The surface this antibody Fv covered was largely helical: a hydrophobic stretch rich in valine and methionine, bordered by charged side chains and running into a small-residue tail. It belongs to a BON domain-containing protein from Alphaproteobacteria. All structures and binding outcomes here were computed, not measured.

Target sequence: MGSRDIVGETMEAKAANAVIEELERQAADAPQRLRVQRQGDRVDVRGEIDVDALVMVVVGSMAGGP

Starting design: VH: QVQLVQSGAEVKKPGSSVKVSCKASGGSGEHHLFSWVRQAPGQGLEWMGWILPVLDLINYAQKFQGRVIITADESSNTAYMELNSLKSEDTAVYYCAKMLMYIDESSRRGRIAGIAIWGQGTMVTVSS VL: DIVLTQTPLSLPVSLGDQASISCRSSQSLLRSNGNTYLHWYLQKPGQSPKLLIYKASNRFSGVPDRFSGSGSGTDFTLKISRVEAEDLGVYFCSQLLTLRSITFGAGTKLELK

This is the structural model for those sequences.
Amino acid sequence: MGSRDIVGETMEAKAANAVIEELERQAADAPQRLRVQRQGDRVDVRGEIDVDALVMVVVGSMAGGP
Amino acid sequence: QVQLVQSGAEVKKPGSSVKVSCKASGGSGEHHLFSWVRQAPGQGLEWMGWILPVLDLINYAQKFQGRVIITADESSNTAYMELNSLKSEDTAVYYCAKMLMYIDESSRRGRIAGIAIWGQGTMVTVSS
Amino acid sequence: DIVLTQTPLSLPVSLGDQASISCRSSQSLLRSNGNTYLHWYLQKPGQSPKLLIYKASNRFSGVPDRFSGSGSGTDFTLKISRVEAEDLGVYFCSQLLTLRSITFGAGTKLELK
Repeated sequence: MGSRDIVGETMEAKAANAVIEELERQAADAPQRLRVQRQGDRVDVRGEIDVDALVMVVVGSMAGGP
Repeated sequence: QVQLVQSGAEVKKPGSSVKVSCKASGGSGEHHLFSWVRQAPGQGLEWMGWILPVLDLINYAQKFQGRVIITADESSNTAYMELNSLKSEDTAVYYCAKMLMYIDESSRRGRIAGIAIWGQGTMVTVSS
Repeated sequence: DIVLTQTPLSLPVSLGDQASISCRSSQSLLRSNGNTYLHWYLQKPGQSPKLLIYKASNRFSGVPDRFSGSGSGTDFTLKISRVEAEDLGVYFCSQLLTLRSITFGAGTKLELK
């Protein structure tokens, strides 16, 4: 049993959630250019994604803050 | 509070390599995003690259692509920067730094506060 | 790369003066999330840089309120309302719009007349 099973959200889950939530924010910001829809464990994505913004959010969520 | 302690000053000949270490201590067990920045005497700041060891993510500044190797040891919270094929213009203070991220209360997301925590610097002198 | 142009390069002052330092970016530093990715640092002689202002206008912890940052988009200003001896040094702006390229302005030296 790994320590992450006891403490809560895994590193992988934290990163995945950061990706999905940023995609949803981008879609809300520009719905004519991007549509994002959750489908259980997968996400249907149509349009253009700002990848640099995704990277910022993922890295920020993993590095933590003060 | 996180503290960054770097290895000592080095004097190198042209054509050789240097490897500078940076150990993070303190803090609450967060995953570190290490950045390397240098400053030649009397000059401004140049970003060299960053590493996020927990995800094995590395990015190099274009100017240093092919000459710099950034690595880390997660178990010791230590980052390394190796600069190869040294020239006299590589004489500089080399800083490691930590990107300051904080959790935004309303979104519960990490946010970048910039490069806020800097090591003491490592002087590397390249002379013939 | 995003170019940051600081003016002036040297700013002579008397203690107690107001000081104003400009940073202009070659492209907008504002993202659609409402954040502006422009930061200010002070480097005192013989020391590492220290963060003063992040995201254009937010003072970092422990920074006196005589320091203020303003601007959005491409034009940014750092102001010091009453210069003290401890404020002397070189001020850098820095951009972090993406993690692919981090750049700094050339610096503004705040020095006594």

Numbering is sequential along each chain. At the start, heavy-chain Leu33 and Leu52 and light-chain Leu99 gathered around target Val59. Heavy-chain Arg109, light-chain Arg31 and light-chain Arg100 formed salt bridges with target Glu21, Asp50 and Asp52, respectively. Each variant was built on the best design so far, called the parent sequence.

For heavy-chain Leu52Gly + light-chain Asn33Pro + light-chain Leu97Gly, the computed result was far weaker binding. The original side chains had rested on target Val59 and Ala63, leaned on Arg25 and grazed Met56, respectively. The variant could not be placed reliably. Glycine removes hydrophobic surface and proline constrains a loop, so any of the three could have contributed.

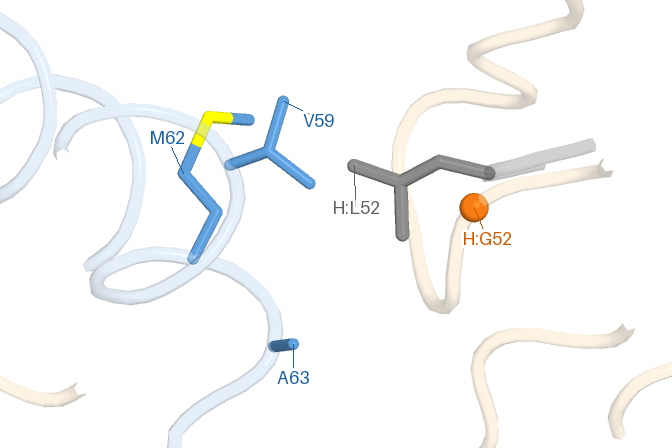
Heavy-chain Leu52Gly near target Val59, Met62 and Ala63, with the old side chain gray, the new residue orange and the target blue. Dashes in these pictures mark polar contacts in a single prediction; the text counts only contacts that most of the models share.

Heavy-chain Tyr102Pro + light-chain Asn33Lys was evaluated next, and the prediction was neutral. The proline only brushed target Gly60, while the lysine traded contact with target Arg25 for a glancing approach to Asp29. The pose shifted, and heavy-chain Lys98 gained a hydrogen bond to the target's Gly64 backbone as heavy-chain Arg109 lost its salt bridge. Gains and losses may have cancelled, and the parent sequence was kept.

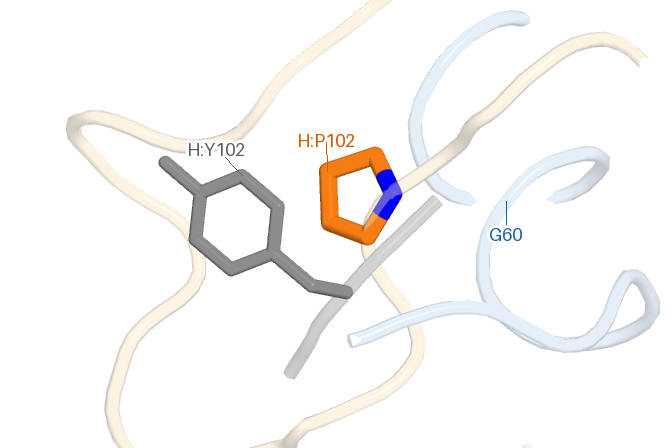
Heavy-chain Tyr102Pro beside target Gly60, with the old binder laid onto the new pose.

The binder was then changed by heavy-chain His31Trp + heavy-chain Leu52Ile + light-chain Arg31His, and a large predicted impairment followed. The old histidine had skimmed target Met62 and Ala63, the leucine had covered Val59 and Ala63, and the arginine had paired with Asp50. No dependable pose emerged. A bulky tryptophan, altered branching and a lost charge were all plausible causes.

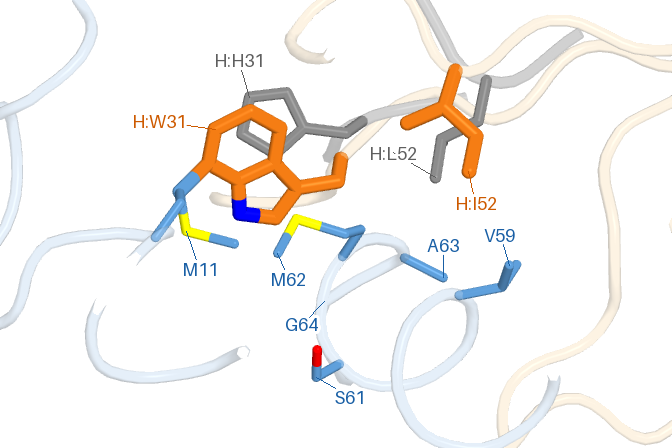
Heavy-chain His31Trp + Leu52Ile near target Met11, Val59, Met62 and Ala63.

With heavy-chain Leu55Val + light-chain Leu99Asn + light-chain Arg100Ser, the binder was expected to bind far worse. The heavy-chain leucine had lain against target Met11 and Met62, the light-chain leucine against Met56 and Val59, and the arginine against Asp52. The new complex was too uncertain to read, but giving up hydrophobic contact and a salt bridge together was probably costly.

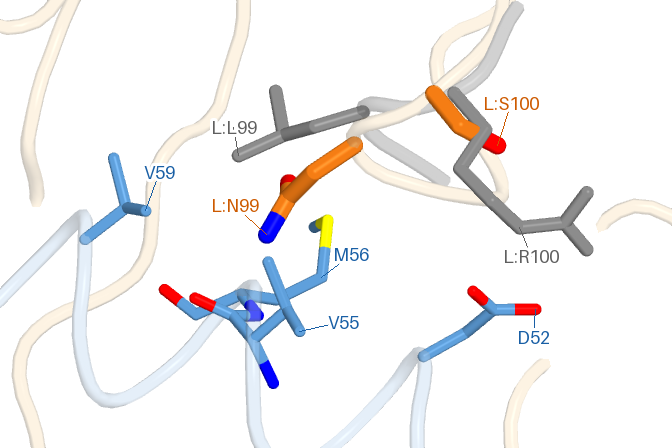
Light-chain Leu99Asn + Arg100Ser, laid onto the earlier pose, near target Asp52, Val55, Met56 and Val59.

As modelled, the heavy-chain Leu33Tyr + Leu55Val variant seemed to bind far less strongly than the parent sequence. Both leucines had met hydrophobic target residues, the first Val59 and the second Met11 and Met62. Again there was no trustworthy pose. Tyrosine may have been too large, or valine too short.

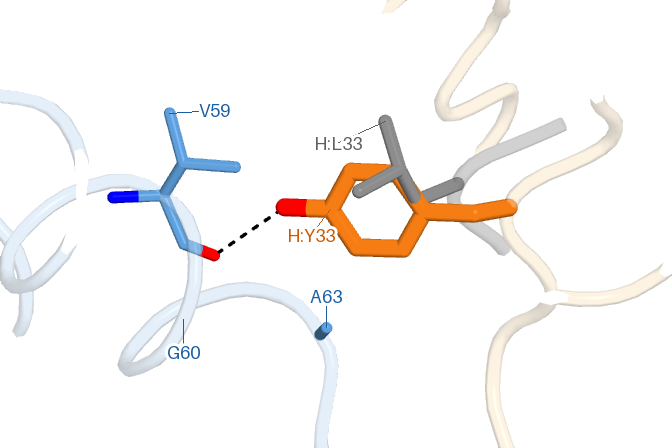
Heavy-chain Leu33Tyr near target Val59, Gly60 and Ala63.

Computed binding for heavy-chain Arg109Leu + Gly110Thr was essentially unaltered. Leucine kept the arginine's contact with target Ala18 and Glu21 without the salt bridge, and threonine settled against target Gly60. This suggested that the charge pair was replaceable, though neither substitution was carried forward.

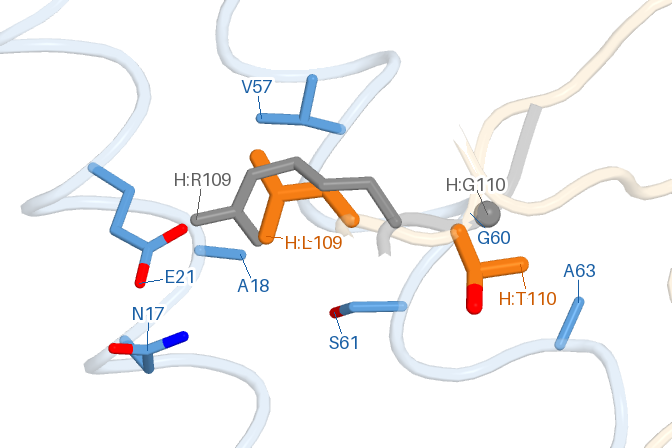
Heavy-chain Arg109Leu + Gly110Thr near target Ala18, Glu21, Val57 and Gly60.

On heavy-chain Tyr102Phe + light-chain Thr98Arg, the predicted verdict was neutral. Neither aromatic ring made steady contact with the target. The arginine added a salt bridge to target Asp52, which the threonine had simply rested against, while heavy-chain Leu52 slipped off target Val59. That aspartate already had an arginine partner, so a second perhaps offered little. The parent sequence stayed.

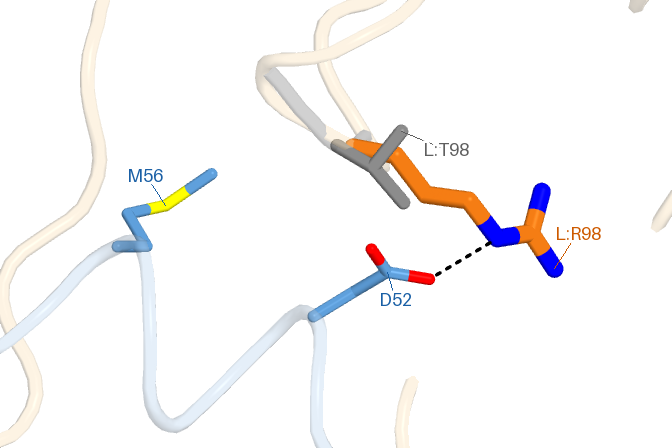
Light-chain Thr98Arg near target Asp52 and Met56.

Heavy-chain Met101Ser + Arg109Leu was introduced, and predicted binding was enhanced. Methionine had only lain against target Gly60, Ala63 and Gly64. Serine hydrogen-bonded to the backbone of Gly60 and Ala63, and its own backbone bonded to that of Gly65. Heavy-chain Lys98 also engaged the target's tail, from Gly64 to Pro66. The leucine gave up the salt bridge but extended its contacts to target Glu22 and Val57.

A small polar side chain may have let the tail draw closer, although the serine was never tested alone. This variant became the parent sequence.

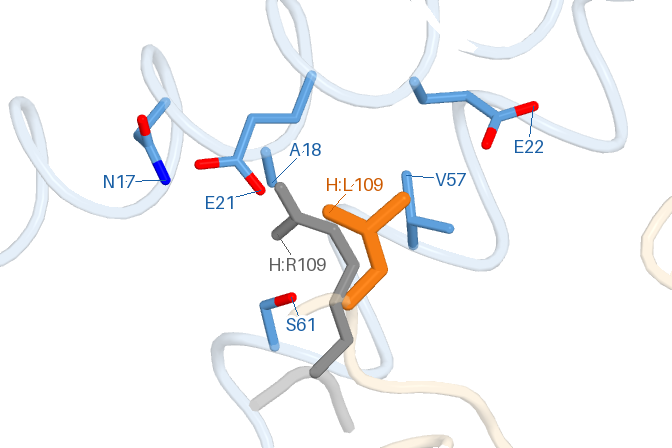
Heavy-chain Arg109Leu near target Ala18, Glu21, Glu22 and Val57.

Given heavy-chain Ile112Thr + light-chain Phe60Ile, the binder was predicted to bind worse. The heavy-chain isoleucine had spanned target Met56, Val59 and Gly60, whereas threonine reached only Val59. The phenylalanine had supported target Pro66, and its replacement found no steady contact. Reduced nonpolar coverage of helix and tail was the likely cost.

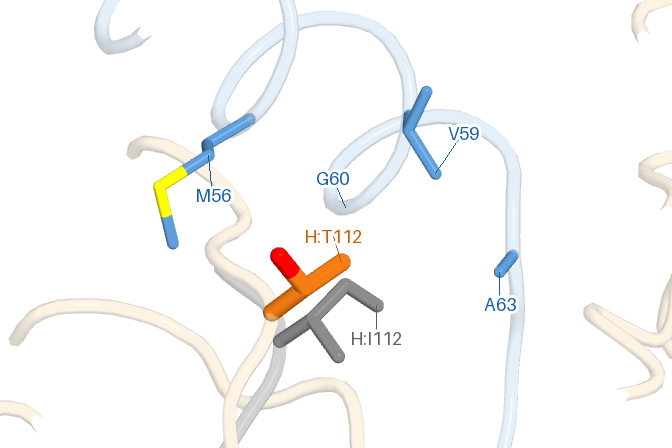
Heavy-chain Ile112Thr near target Met56, Val59, Gly60 and Ala63.

The heavy-chain His31Asn + heavy-chain Arg111Tyr + light-chain Leu96Asn variant appeared, by prediction, to bind more strongly than the parent sequence. Heavy-chain Asn31 kept a backbone hydrogen bond with target Gly64 and added a bond to the Met62 backbone. Tyrosine stayed on target Val57 and let go of Met56, but removed a positive charge close to target Arg25. Light-chain position 96 hardly met the target before or after. The added bond, eased repulsion or both could explain the gain, and all three substitutions entered the parent sequence.

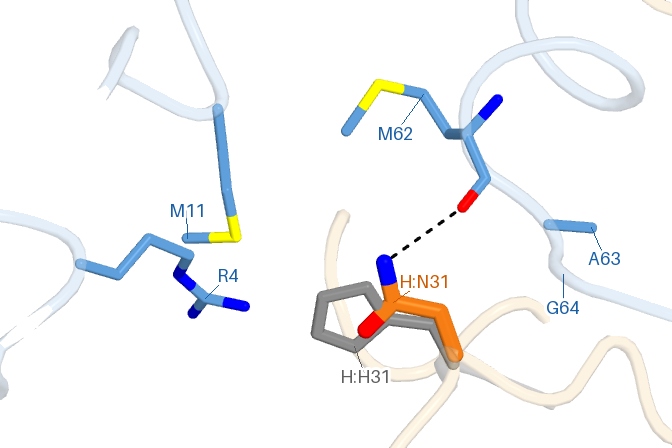
Heavy-chain His31Asn near target Met62, Ala63 and Gly64.

The computation for heavy-chain Leu52Phe + Leu100Asn + Leu109Gly gave weaker binding. Phenylalanine added target Met62 to the old contacts, and asparagine still touched target Pro66. Glycine, however, left target Ala18, Glu21 and Val57 without their leucine, and neighboring heavy-chain Gly110 lost its hydrogen bond to target Ser61. Those losses offered a plausible explanation, though the other substitutions could not be cleared.

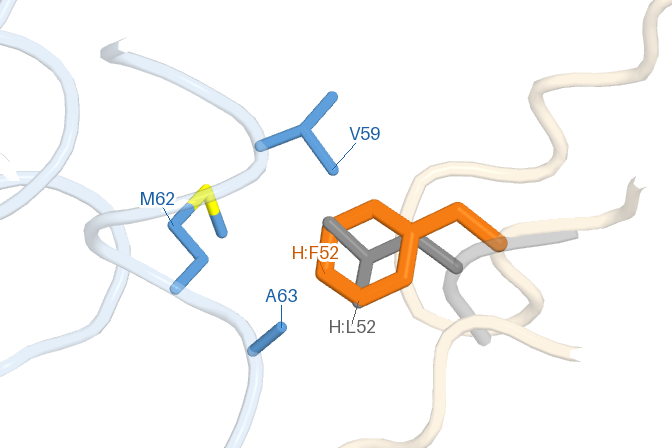
Heavy-chain Leu52Phe near target Val59, Met62 and Ala63.

Heavy-chain Asn31His + heavy-chain Ser101His + light-chain Asn96Leu was assessed, and the prediction was unfavorable. Two of these restored starting residues. Heavy-chain His31 lost the bonds to target Met62 and Gly64, and heavy-chain His101 touched target Ala63 and Gly64 with none of serine's hydrogen bonds. The light-chain position remained marginal. The rings probably fitted the target's backbone less well than the smaller polar groups had.

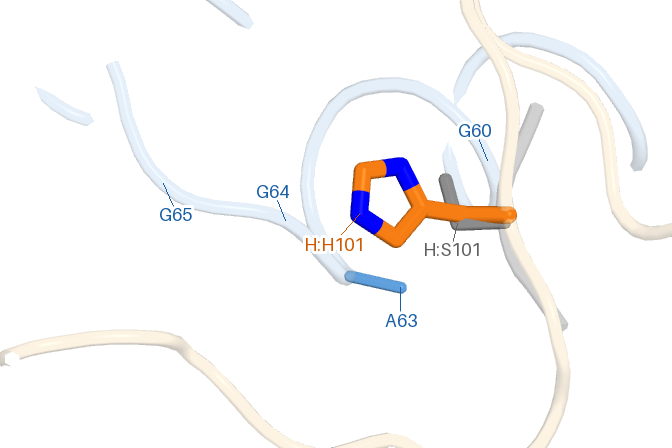
Heavy-chain Ser101His near target Gly60, Ala63, Gly64 and Gly65.

The binder next received heavy-chain Gly110Asp + light-chain Ser32Ala, and modelled binding was impaired. Aspartate sat against target Gly60, but glycine's backbone hydrogen bond to target Ser61 was gone. Alanine, lacking a hydroxyl, could not keep serine's bonds to target Arg25 and Asp29. Either loss could have mattered.

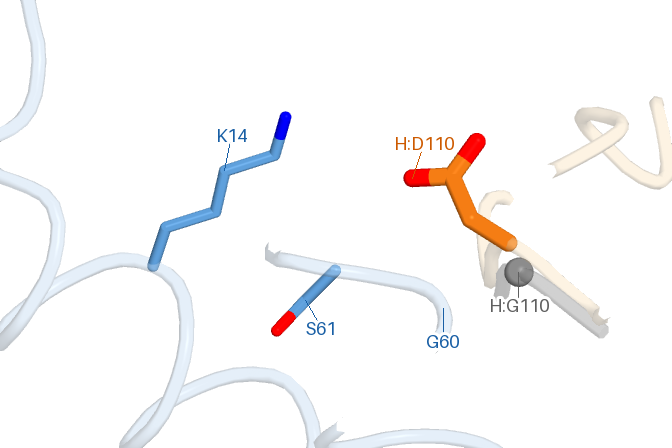
Heavy-chain Gly110Asp near target Lys14, Gly60 and Ser61.

With heavy-chain Leu100Tyr + heavy-chain Ser101Asn + light-chain Arg100Asp in place, the binder was expected to bind worse. Tyrosine lost leucine's hold on target Pro66, as did heavy-chain Ala116 and light-chain Phe60 theirs. Of serine's hydrogen bonds, asparagine kept only the one to target Ala63. Aspartate replaced the salt bridge to target Asp52 with a like charge, so repulsion probably compounded a loosened tail.

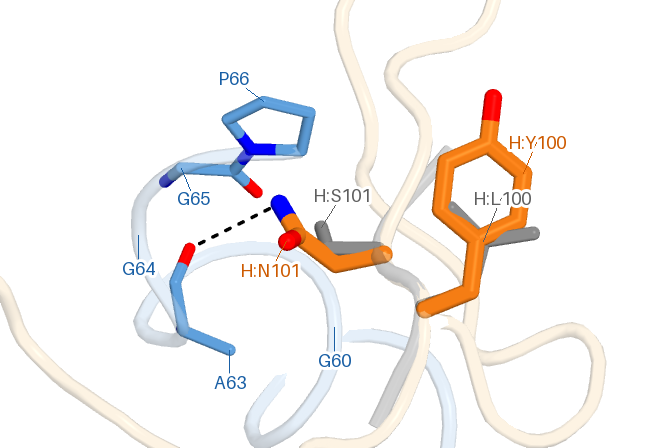
Heavy-chain Ser101Asn + Leu100Tyr near target Gly60, Ala63, Gly64, Gly65 and Pro66.

In the model, the heavy-chain Leu33Ala + Tyr102Phe + Ile103Arg variant seemed to bind about as strongly as the parent sequence. Alanine only grazed target Val59, where leucine had rested, and phenylalanine stayed out of contact. Isoleucine had scarcely reached the target, whereas arginine bonded to its Ser61 backbone but approached its positive Lys14. Heavy-chain Trp50 and Val54 gained hydrophobic contacts, perhaps offsetting the losses. The variant was not adopted.

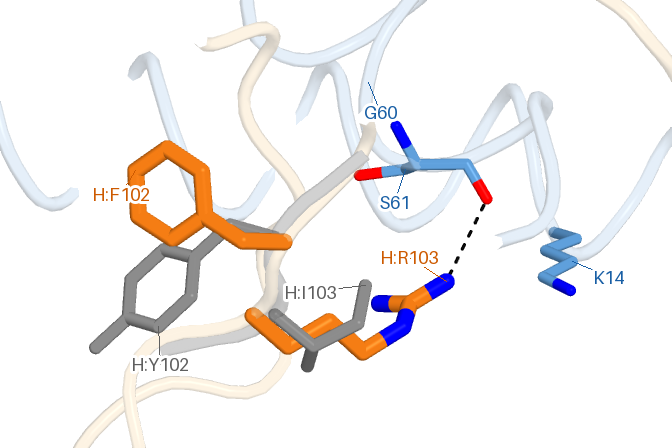
Heavy-chain Ile103Arg + Tyr102Phe near target Lys14, Gly60 and Ser61.

The best design overall carried heavy-chain His31Asn + Met101Ser + Arg109Leu + Arg111Tyr and light-chain Leu96Asn. It was predicted to bind far better than the start, with a confidently modelled interface.

Final design: VH: QVQLVQSGAEVKKPGSSVKVSCKASGGSGENHLFSWVRQAPGQGLEWMGWILPVLDLINYAQKFQGRVIITADESSNTAYMELNSLKSEDTAVYYCAKMLSYIDESSRLGYIAGIAIWGQGTMVTVSS VL: DIVLTQTPLSLPVSLGDQASISCRSSQSLLRSNGNTYLHWYLQKPGQSPKLLIYKASNRFSGVPDRFSGSGSGTDFTLKISRVEAEDLGVYFCSQNLTLRSITFGAGTKLELK

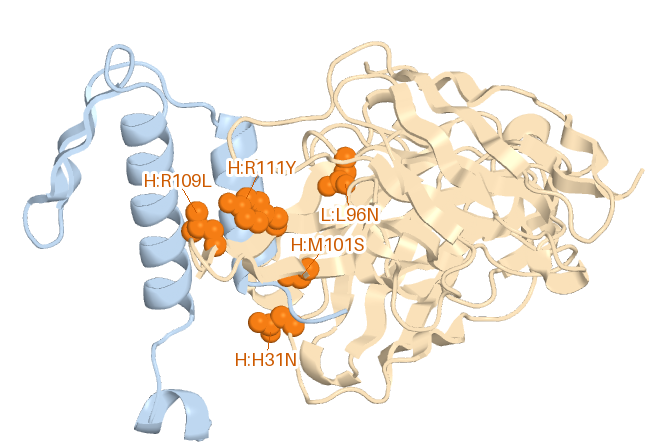
The final complex, with the target pale blue, the binder pale orange and side chains that differ from the start as orange spheres.

For this target, the predictions favored small polar side chains facing the backbone from Gly60 to Gly65, as heavy-chain Asn31 and Ser101 provided. They favored hydrophobic cover elsewhere: heavy-chain Leu52 and Ile112 and light-chain Leu99 around target Val59, heavy-chain Leu55 on target Met62, heavy-chain Leu109 and Tyr111 on target Val57, and heavy-chain Leu100 and light-chain Phe60 on target Pro66. At the rim, the best design kept light-chain Arg31 and Arg100 opposite target Asp50 and Asp52, and light-chain Ser32 bonded to target Arg25 and Asp29.

Because substitutions came in groups, these preferences are inferences. The predictions argued against stripping hydrophobic contacts without compensation, enlarging heavy-chain Ser101, losing the backbone bond of heavy-chain Gly110, and setting a negative charge beside target Asp52.